Engineer: How does a nanobody grip a site where greasy side chains lie among both positive and negative charges? The target is an EthD domain-containing protein from Actinomycetes.

Its sequence is: MPKLIGLFHRKDGLSAAEFRDYYENHHAPFAMSHFAHLFASYTRNYVDAPYADDGAPSHHDGVDVVTEIVFHDESAMHEMFAMAEQDPSLRGAIAADEAAFMNREANRILLVTDHESSAGPGPAEY

The nanobody starts as: QVKLEESGGGSVQTGGSLRLTCAASGRLSFDLAIGWFRQAPGKEREFVSGISFIGRPFGYADSVKGRFTISRDNAKNTVDLQMNSLKPEDTAIYYCAAGFGGFYDTDEDDYDYWGQGTQVTVSS

Computed backbone of the complex, before any changes:
């Protein structure tokens, strides 16, 4: 199953809470309304970023969310791109919604191949 | 930041072929869509063809359909435009451009990085 990883950064001026609120309540529902039938899973992993020892955000450019999209198959992934290619209004709406809460220039999207180890039996119980 | 360099331009007779290459370097470029644009003398720059980072061609201008083929080699970080059956109307400066966001547009305003351009001249 093809998998995309999004490494996304919040727009300047947004708090982490504002960023998460927009993603969960606006952008994710928007994406689901168009593409849910193509997704085997859609996960937003918000980074519990370590701050400096005083609790302030550090100066490094941290990723704010790691988004995972797993498609049912290669055809489903290609269909998402085809829908955006064939509909300039949809493509524009996606870009505008991203620009509302993301720093798009900092964002990265990766096409990945998963490798998984078998789960262990868990901690021993006495 | 991304740096784009075009190569492969030149002069050819009508019916000939050229292969343009756009080489991307700098920071991560594998999440970029690449578009080819061209500008003929006295005309506005126009979209020619584009390809996504997953290697899916997303468009061809009507005037080049069936004659031009776009392709991508992620191992080399290059995008090629194979131009066959060239006509005098194809004479232009050809530019490659790169855009973010996973989805791409035929509008030049959505592309953030541009190469310097390469001249293609098709004589009668």
């Amino acid at each position: 199953m093809p998998k995309l990883i999004g490494l996304f950064h919040r727009k300047d001026g947004l708090s982490a809470a504002e960023f998460r609120d927009y993603y969960e309540n606006h952008h994710a529902p928007f994406a689901m309304s168009h593409f849910a039938h193509l997704f085997a899973s859609y996960t937003r992993n918000y980074v519990d970023a370590p701050y400096a020892d005083d609790g302030a955000p550090s100066h490094h450019d941290g990723v704010d969310v790691v988004t995972e999209i797993v498609f049912h198959d290669e055809s489903a992934m290609h269909e998402m791109f085809a829908m955006a290619e064939q509909d300039p209004s949809l493509r524009g709406a996606i870009a505008a919604d991203e620009a509302a809460f993301m720093n798009r220039e900092a964002n990265r999207i990766l096409l990945v191949t998963d490798h998984e180890s078998s789960a262990g039996p868990g901690p021993a119980e006495y | 930041q991304v740096k784009l360099e075009e190569s492969g331009g030149g002069s050819v007779q009508t019916g000939g072929s050229l292969r343009l290459t756009c080489a991307a370097s700098g920071r991560l470029s594998f999440d970029l869509a690449i578009g080819w644009f061209r500008q003929a003398p006295g005309k506005e720059r126009e979209f020619v063809s584009g390809i996504s980072f997953i290697g899916r061609p997303f468009g061809y201008a009507d005037s080049v359909k069936g004659r031009f083929t776009i392709s991508r080699d992620n191992a080399k970080n290059t995008v090629d435009l194979q131009m066959n059956s060239l006509k005098p109307e194809d004479t232009a400066i050809y530019y490659c451009a790169a855009g973010f966001g996973g989805f791409y547009d035929t509008d030049e305003d959505d592309y953030d990085y541009w190469g310097q351009g390469t001249q293609v001249t098709v004589s009668s």

Analyst: It has to bury nonpolar surface without stranding charged groups away from water. All binding effects here are inferred from computed structures, and none has been checked by experiment. Numbering runs sequentially along each chain, without an antibody scheme. Each mutant is compared with the parent sequence, the best design so far.

Engineer: What do A33P and D109N do?

Analyst: Neither the binder's Ala33, in CDR1, nor its Asp109, in CDR3, steadily touches the target. The predicted effect is neutral, so the parent sequence stays. The replacements make no lasting contact either, which probably explains it.

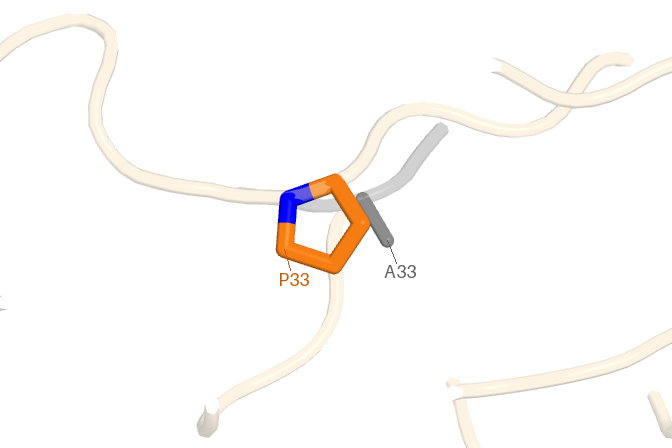
The A33P swap has no target residue near enough to draw; close-ups show old side chains in gray, new ones in orange and target residues in blue. Only one of the repeated predictions is pictured each time, with dashes for its possible hydrogen bonds; only those that persist from model to model count as bonds in the text.

Engineer: And F53Q with Y104Q?

Analyst: Phe53 in CDR2 rests against target Leu4, Phe81 and Ile109. Tyr104 in CDR3 meets target Phe81 and Glu85, with a backbone hydrogen bond to Arg91. The pair is predicted to weaken binding and is dropped. The mutant cannot be placed reliably, but polar glutamine plausibly suits the greasy patch under position 53 poorly.

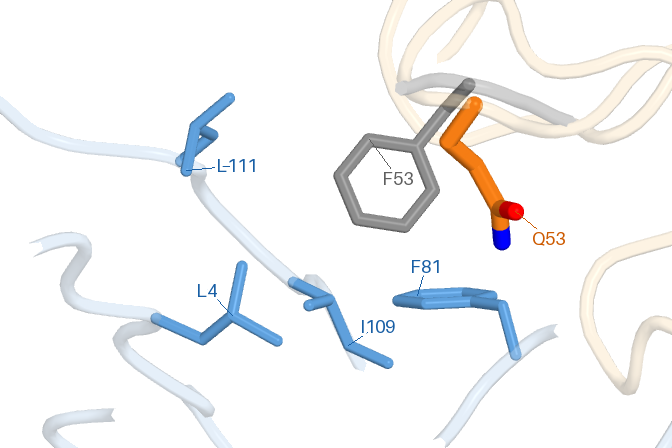
F53Q is shown with target Leu4, Phe81, Ile109 and Leu111.

Engineer: What about F100Y with Y104V?

Analyst: Phe100 in CDR3 leans on target Glu105, and Tyr104 sits as before. Predicted binding is about unchanged, and neither swap is kept. Tyr100 meets target Arg108, while Val104 only grazes Arg91, suggesting that the ring at 104 is dispensable.

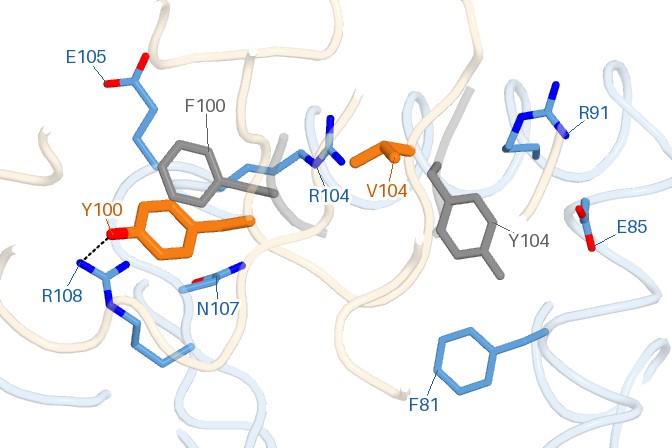
F100Y and Y104V appear with target Phe81, Glu85, Arg91, Glu105 and Arg108.

Engineer: How do I54E and R56D fare?

Analyst: In CDR2, Ile54 touches target Phe81, while Arg56 touches Ala82 and forms a salt bridge with Glu85. The predicted effect is negative, so the parent sequence stands. No dependable pose emerges, but acids beside an aromatic ring and a glutamate could cost both desolvation and repulsion.

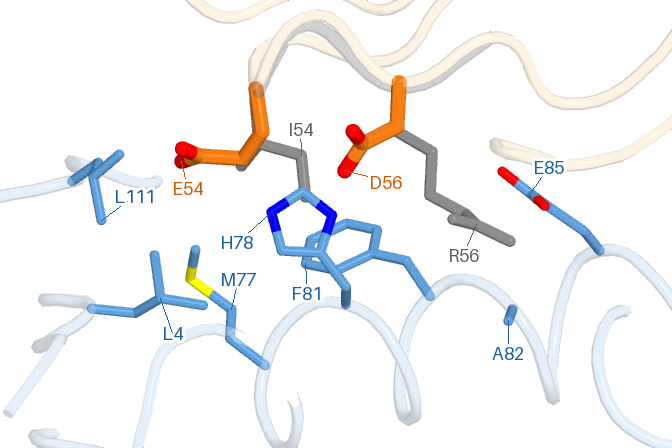
I54E and R56D are drawn with target Met77, Phe81, Ala82 and Glu85.

Engineer: And F30R with F58Q?

Analyst: Phe30 in CDR1 lies against target Leu110, and Phe58 in CDR2 against Glu85. This mutant is predicted to weaken binding and is set aside. Its contacts are uncertain, though arginine may be a poor partner for the leucine.

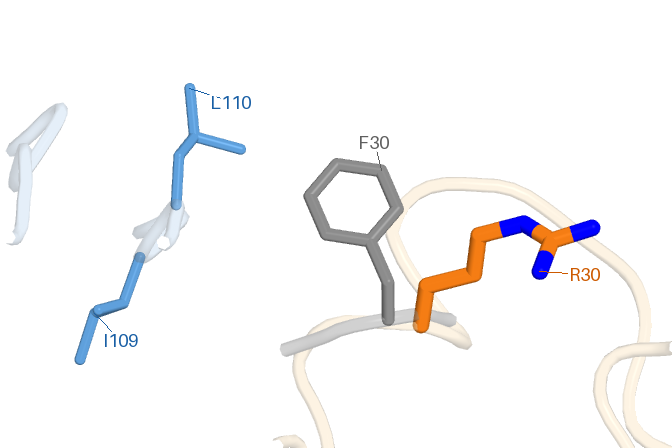
F30R is shown beside target Ile109 and Leu110.

Engineer: What happens with F30S and Y104F?

Analyst: These remove the ring touching target Leu110 and the hydroxyl from the ring touching Phe81 and Glu85. The predicted effect is negative, and both are discarded. The pose is unresolved, but since position 104 tolerates valine in another mutant, losing Phe30 is the likelier cause.

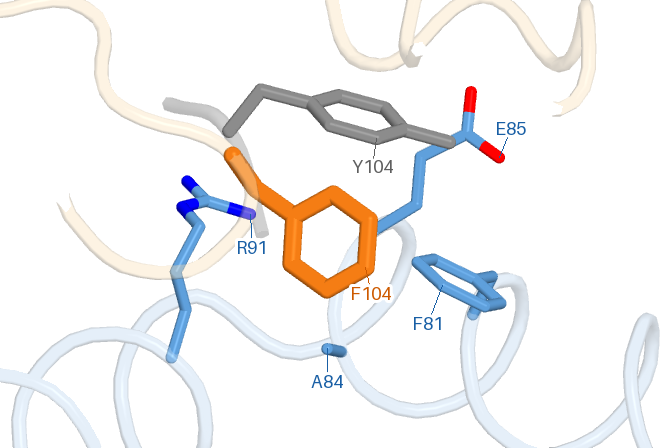
Y104F appears with target Phe81, Ala84, Glu85 and Arg91.

Engineer: What about F100L with G102I?

Analyst: In CDR3, Phe100 contacts target Glu105, while Gly102 just brushes Phe81 and Ile109. The pair is predicted to strengthen binding and enters the parent sequence. Leu100 lies along target Arg104 and Glu105, and Ile102 settles against Phe81 and Ile109. CDR2 gains contacts with Met77, Phe81 and Leu110, although binder Arg56 loses its salt bridge. Filling the space beside glycine probably helps, but neither swap is isolated.

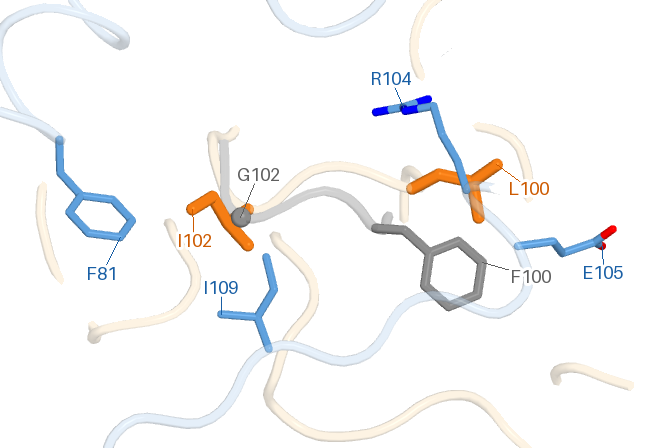
F100L and G102I are shown with target Phe81, Arg104, Glu105 and Ile109.

Engineer: And I102L with Y113D?

Analyst: Ile102 spans target Phe81 and Ile109, and Tyr113, also in CDR3, touches and hydrogen-bonds to Glu105. The predicted effect is negative, so neither stays. There is no trustworthy pose; aspartate might repel Glu105, or leucine's different branching might fit less well.

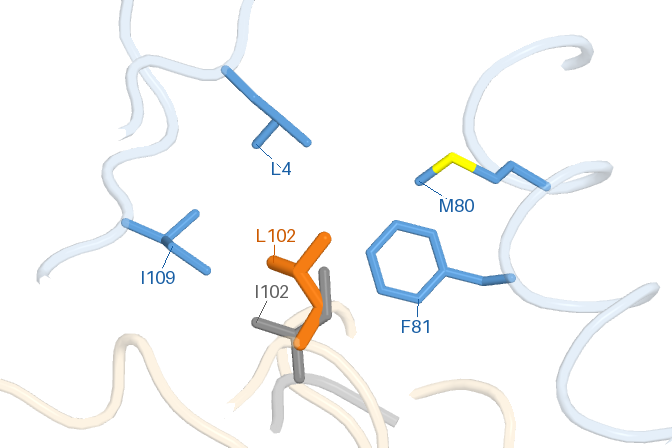
I102L is drawn among target Leu4, Met80, Phe81 and Ile109.

Engineer: How about I102T with F103R?

Analyst: Next to Ile102 and its nonpolar contacts, the binder's Phe103 sits against target Phe81, Ala84 and Arg91. These swaps are predicted to weaken binding greatly and are dropped. New contacts cannot be assigned, but both add polarity to a greasy region, and arginine may repel Arg91.

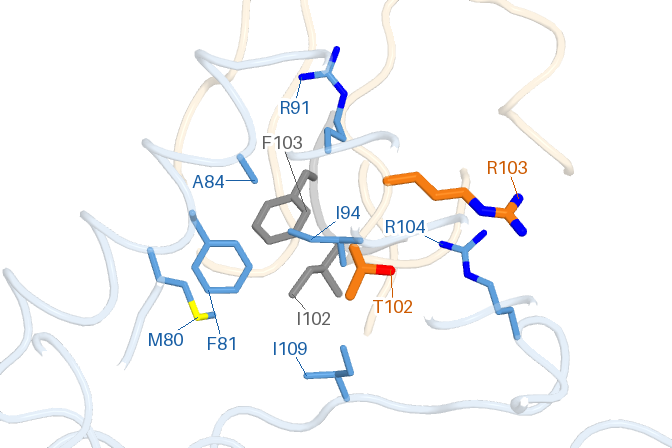
I102T and F103R appear with target Phe81, Ala84, Arg91 and Ile109.

Engineer: What do L100W and F103Y do?

Analyst: Leu100 touches target Arg104 and Glu105, and Phe103 touches Phe81, Ala84 and Arg91. The predicted effect is negative, leaving the parent sequence in place. Both replacements are larger, so crowding is possible, though no reliable structure confirms it.

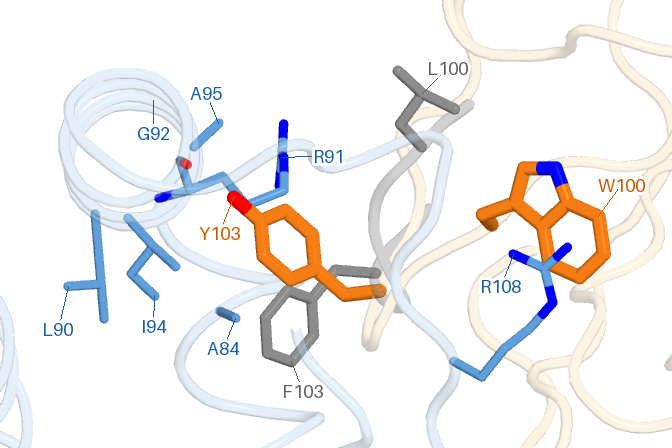
L100W and F103Y are shown with target Ala84, Arg91, Ile94 and Arg108.

Engineer: And F53M with F58T?

Analyst: Phe53 now contacts target Phe81, Ile109, Leu110 and Leu111, while Phe58 has no steady partner. The predicted effect is positive, and both carry forward. Met53 keeps the three strand contacts, Thr58 stays free, and binder Tyr113 loses its hydrogen bond. Flexible methionine may fit the strand better, but the contacts do not explain the gain.

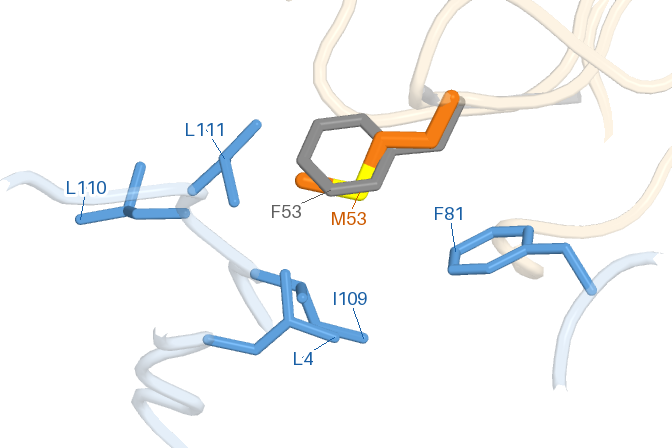
F53M is drawn with target Leu4, Phe81, Ile109, Leu110 and Leu111.

Engineer: What about R27G with D105S?

Analyst: Arg27 in CDR1 skims target Glu105 and Arg108, and Asp105 in CDR3 forms a salt bridge with target Arg91. The predicted effect is strongly negative, so the mutant is discarded. Gly27 has no steady contact, and Ser105 hardly reaches Arg91. The lost bridge is the likely cause, although glycine could also loosen CDR1.

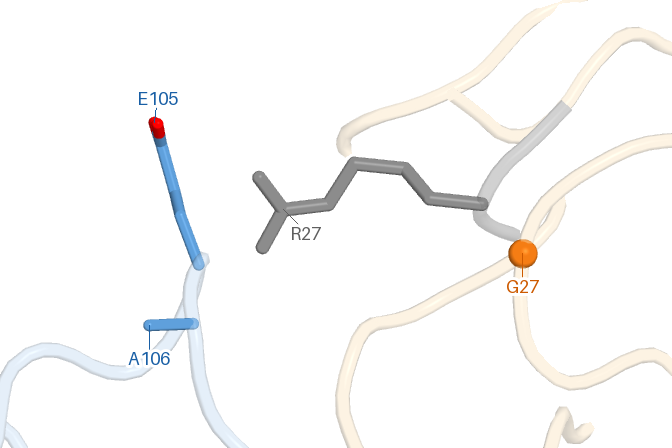
R27G appears near target Glu105 and Ala106.

Engineer: How do L28T and I54L fare?

Analyst: Leu28 in CDR1 has no stable contact, while Ile54 now rests on the target's helical Met77, His78 and Phe81. The mutant is predicted to strengthen binding and becomes the parent sequence. Thr28 reaches target Arg108, Leu54 keeps the same partners, and binder Tyr104 and Asp105 add contacts with Arg91. Subtle reseating of the loops may be responsible.

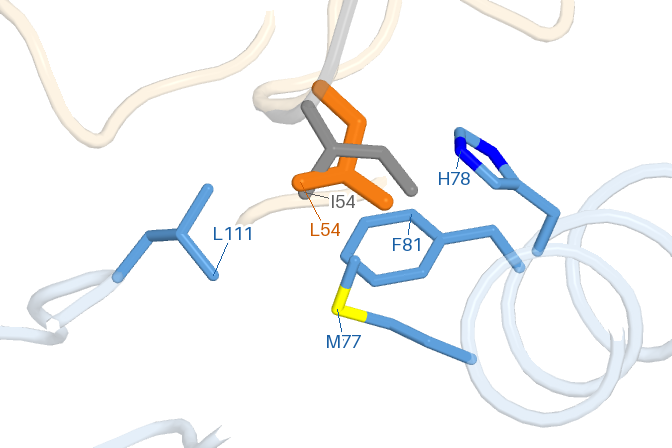
I54L is shown with target Met77, His78, Phe81 and Leu111.

Engineer: And G101F with F103N?

Analyst: Gly101 in CDR3 lightly touches target Arg104, and Phe103 still covers Phe81, Ala84 and Arg91. Together the swaps are predicted to weaken binding sharply, and neither is kept. With the pose uncertain, either lost aromatic packing at 103 or new bulk at 101 could explain it.

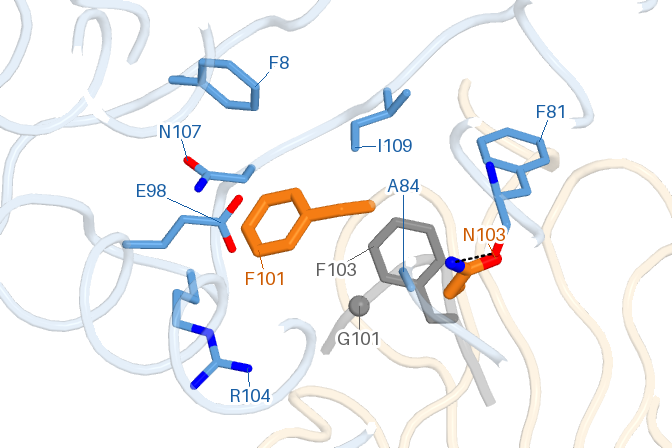
G101F and F103N are drawn with target Phe81, Ala84, Arg104 and Ile109.

Engineer: What happens with L32K and S52N?

Analyst: Leu32 in CDR1 lacks a steady partner, and Ser52 in CDR2 touches target Phe81. The predicted effect is positive, so both are adopted. Lys32 hydrogen-bonds to the backbone of target Asn107, while Asn52 keeps Phe81 and hydrogen-bonds to Glu85. These bonds plausibly outweigh placing lysine near the target's like-charged Arg108.

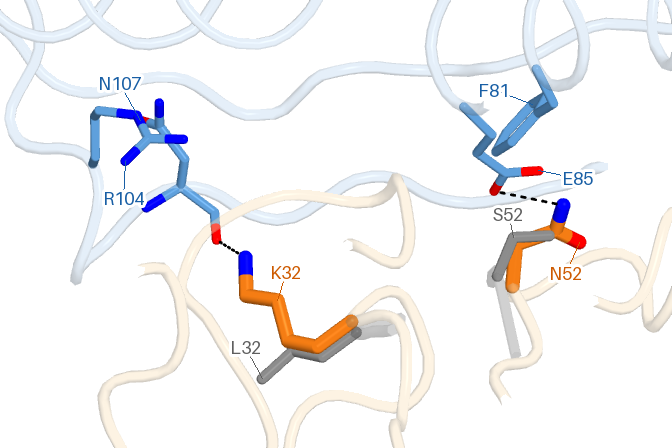
L32K and S52N appear with target Phe81, Glu85, Arg104 and Asn107.

Engineer: What about Y104V with T106P?

Analyst: Tyr104 now lies against target Glu85 with a backbone hydrogen bond to it, and nearby Thr106 makes no steady contact. The pair is predicted to strengthen binding and is kept. Val104 preserves both interactions, Pro106 grazes target Arg91, and binder Thr58 gains a hydrogen bond to Glu85. Since Y104V also appears in a neutral mutant, proline may help by stiffening CDR3, but the surrounding sequence differs too.

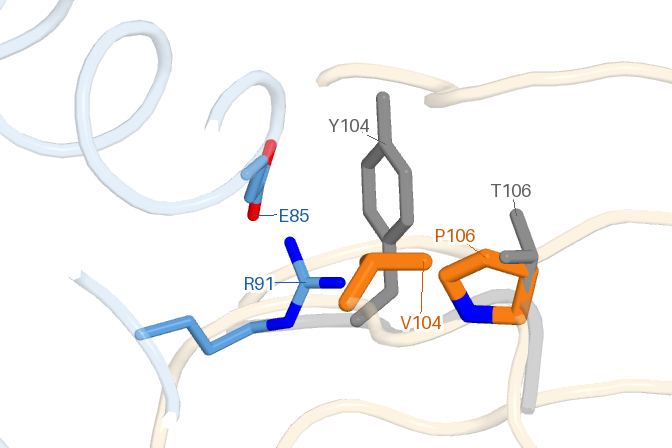
Y104V and T106P are shown with target Glu85 and Arg91.

Engineer: Which design is best overall?

Analyst: That last mutant, whose predicted binding is far better than the starting design's. It carries L28T, L32K, S52N, F53M, I54L, F58T, F100L, G102I, Y104V and T106P, and its interface is modelled with confidence.

Its sequence is: QVKLEESGGGSVQTGGSLRLTCAASGRTSFDKAIGWFRQAPGKEREFVSGINMLGRPTGYADSVKGRFTISRDNAKNTVDLQMNSLKPEDTAIYYCAAGLGIFVDPDEDDYDYWGQGTQVTVSS

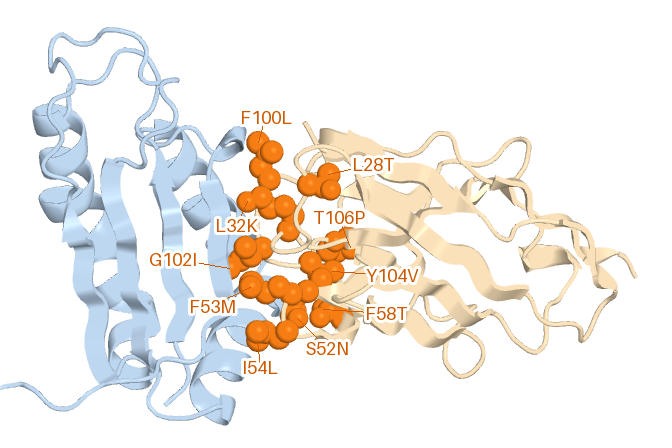
The final complex shows the target in pale blue, the binder in pale orange and the changed side chains as orange spheres.

Engineer: So what does this target want from a binder?

Analyst: The predictions favor a nonpolar core, with binder Met53, Leu54, Ile102 and Phe103 surrounding target Phe81, and Met53 and Ile102 also covering Ile109. Binder Leu100 lies along target Arg104 and Glu105, and valine suffices at binder position 104.

Around that core they favor matched polar partners: binder Asp105 for target Arg91, Asn52 and Thr58 for Glu85, Tyr113 for Glu105, and Asp31 and Lys32 for the strand backbone at Ile109 and Asn107.

They disfavor polar or charged residues in the core, enlarging positions 100 and 103 together, and replacing binder Phe30 with a polar residue or Asp105 with serine. Because every mutant pairs two swaps, these single-position preferences remain inferences.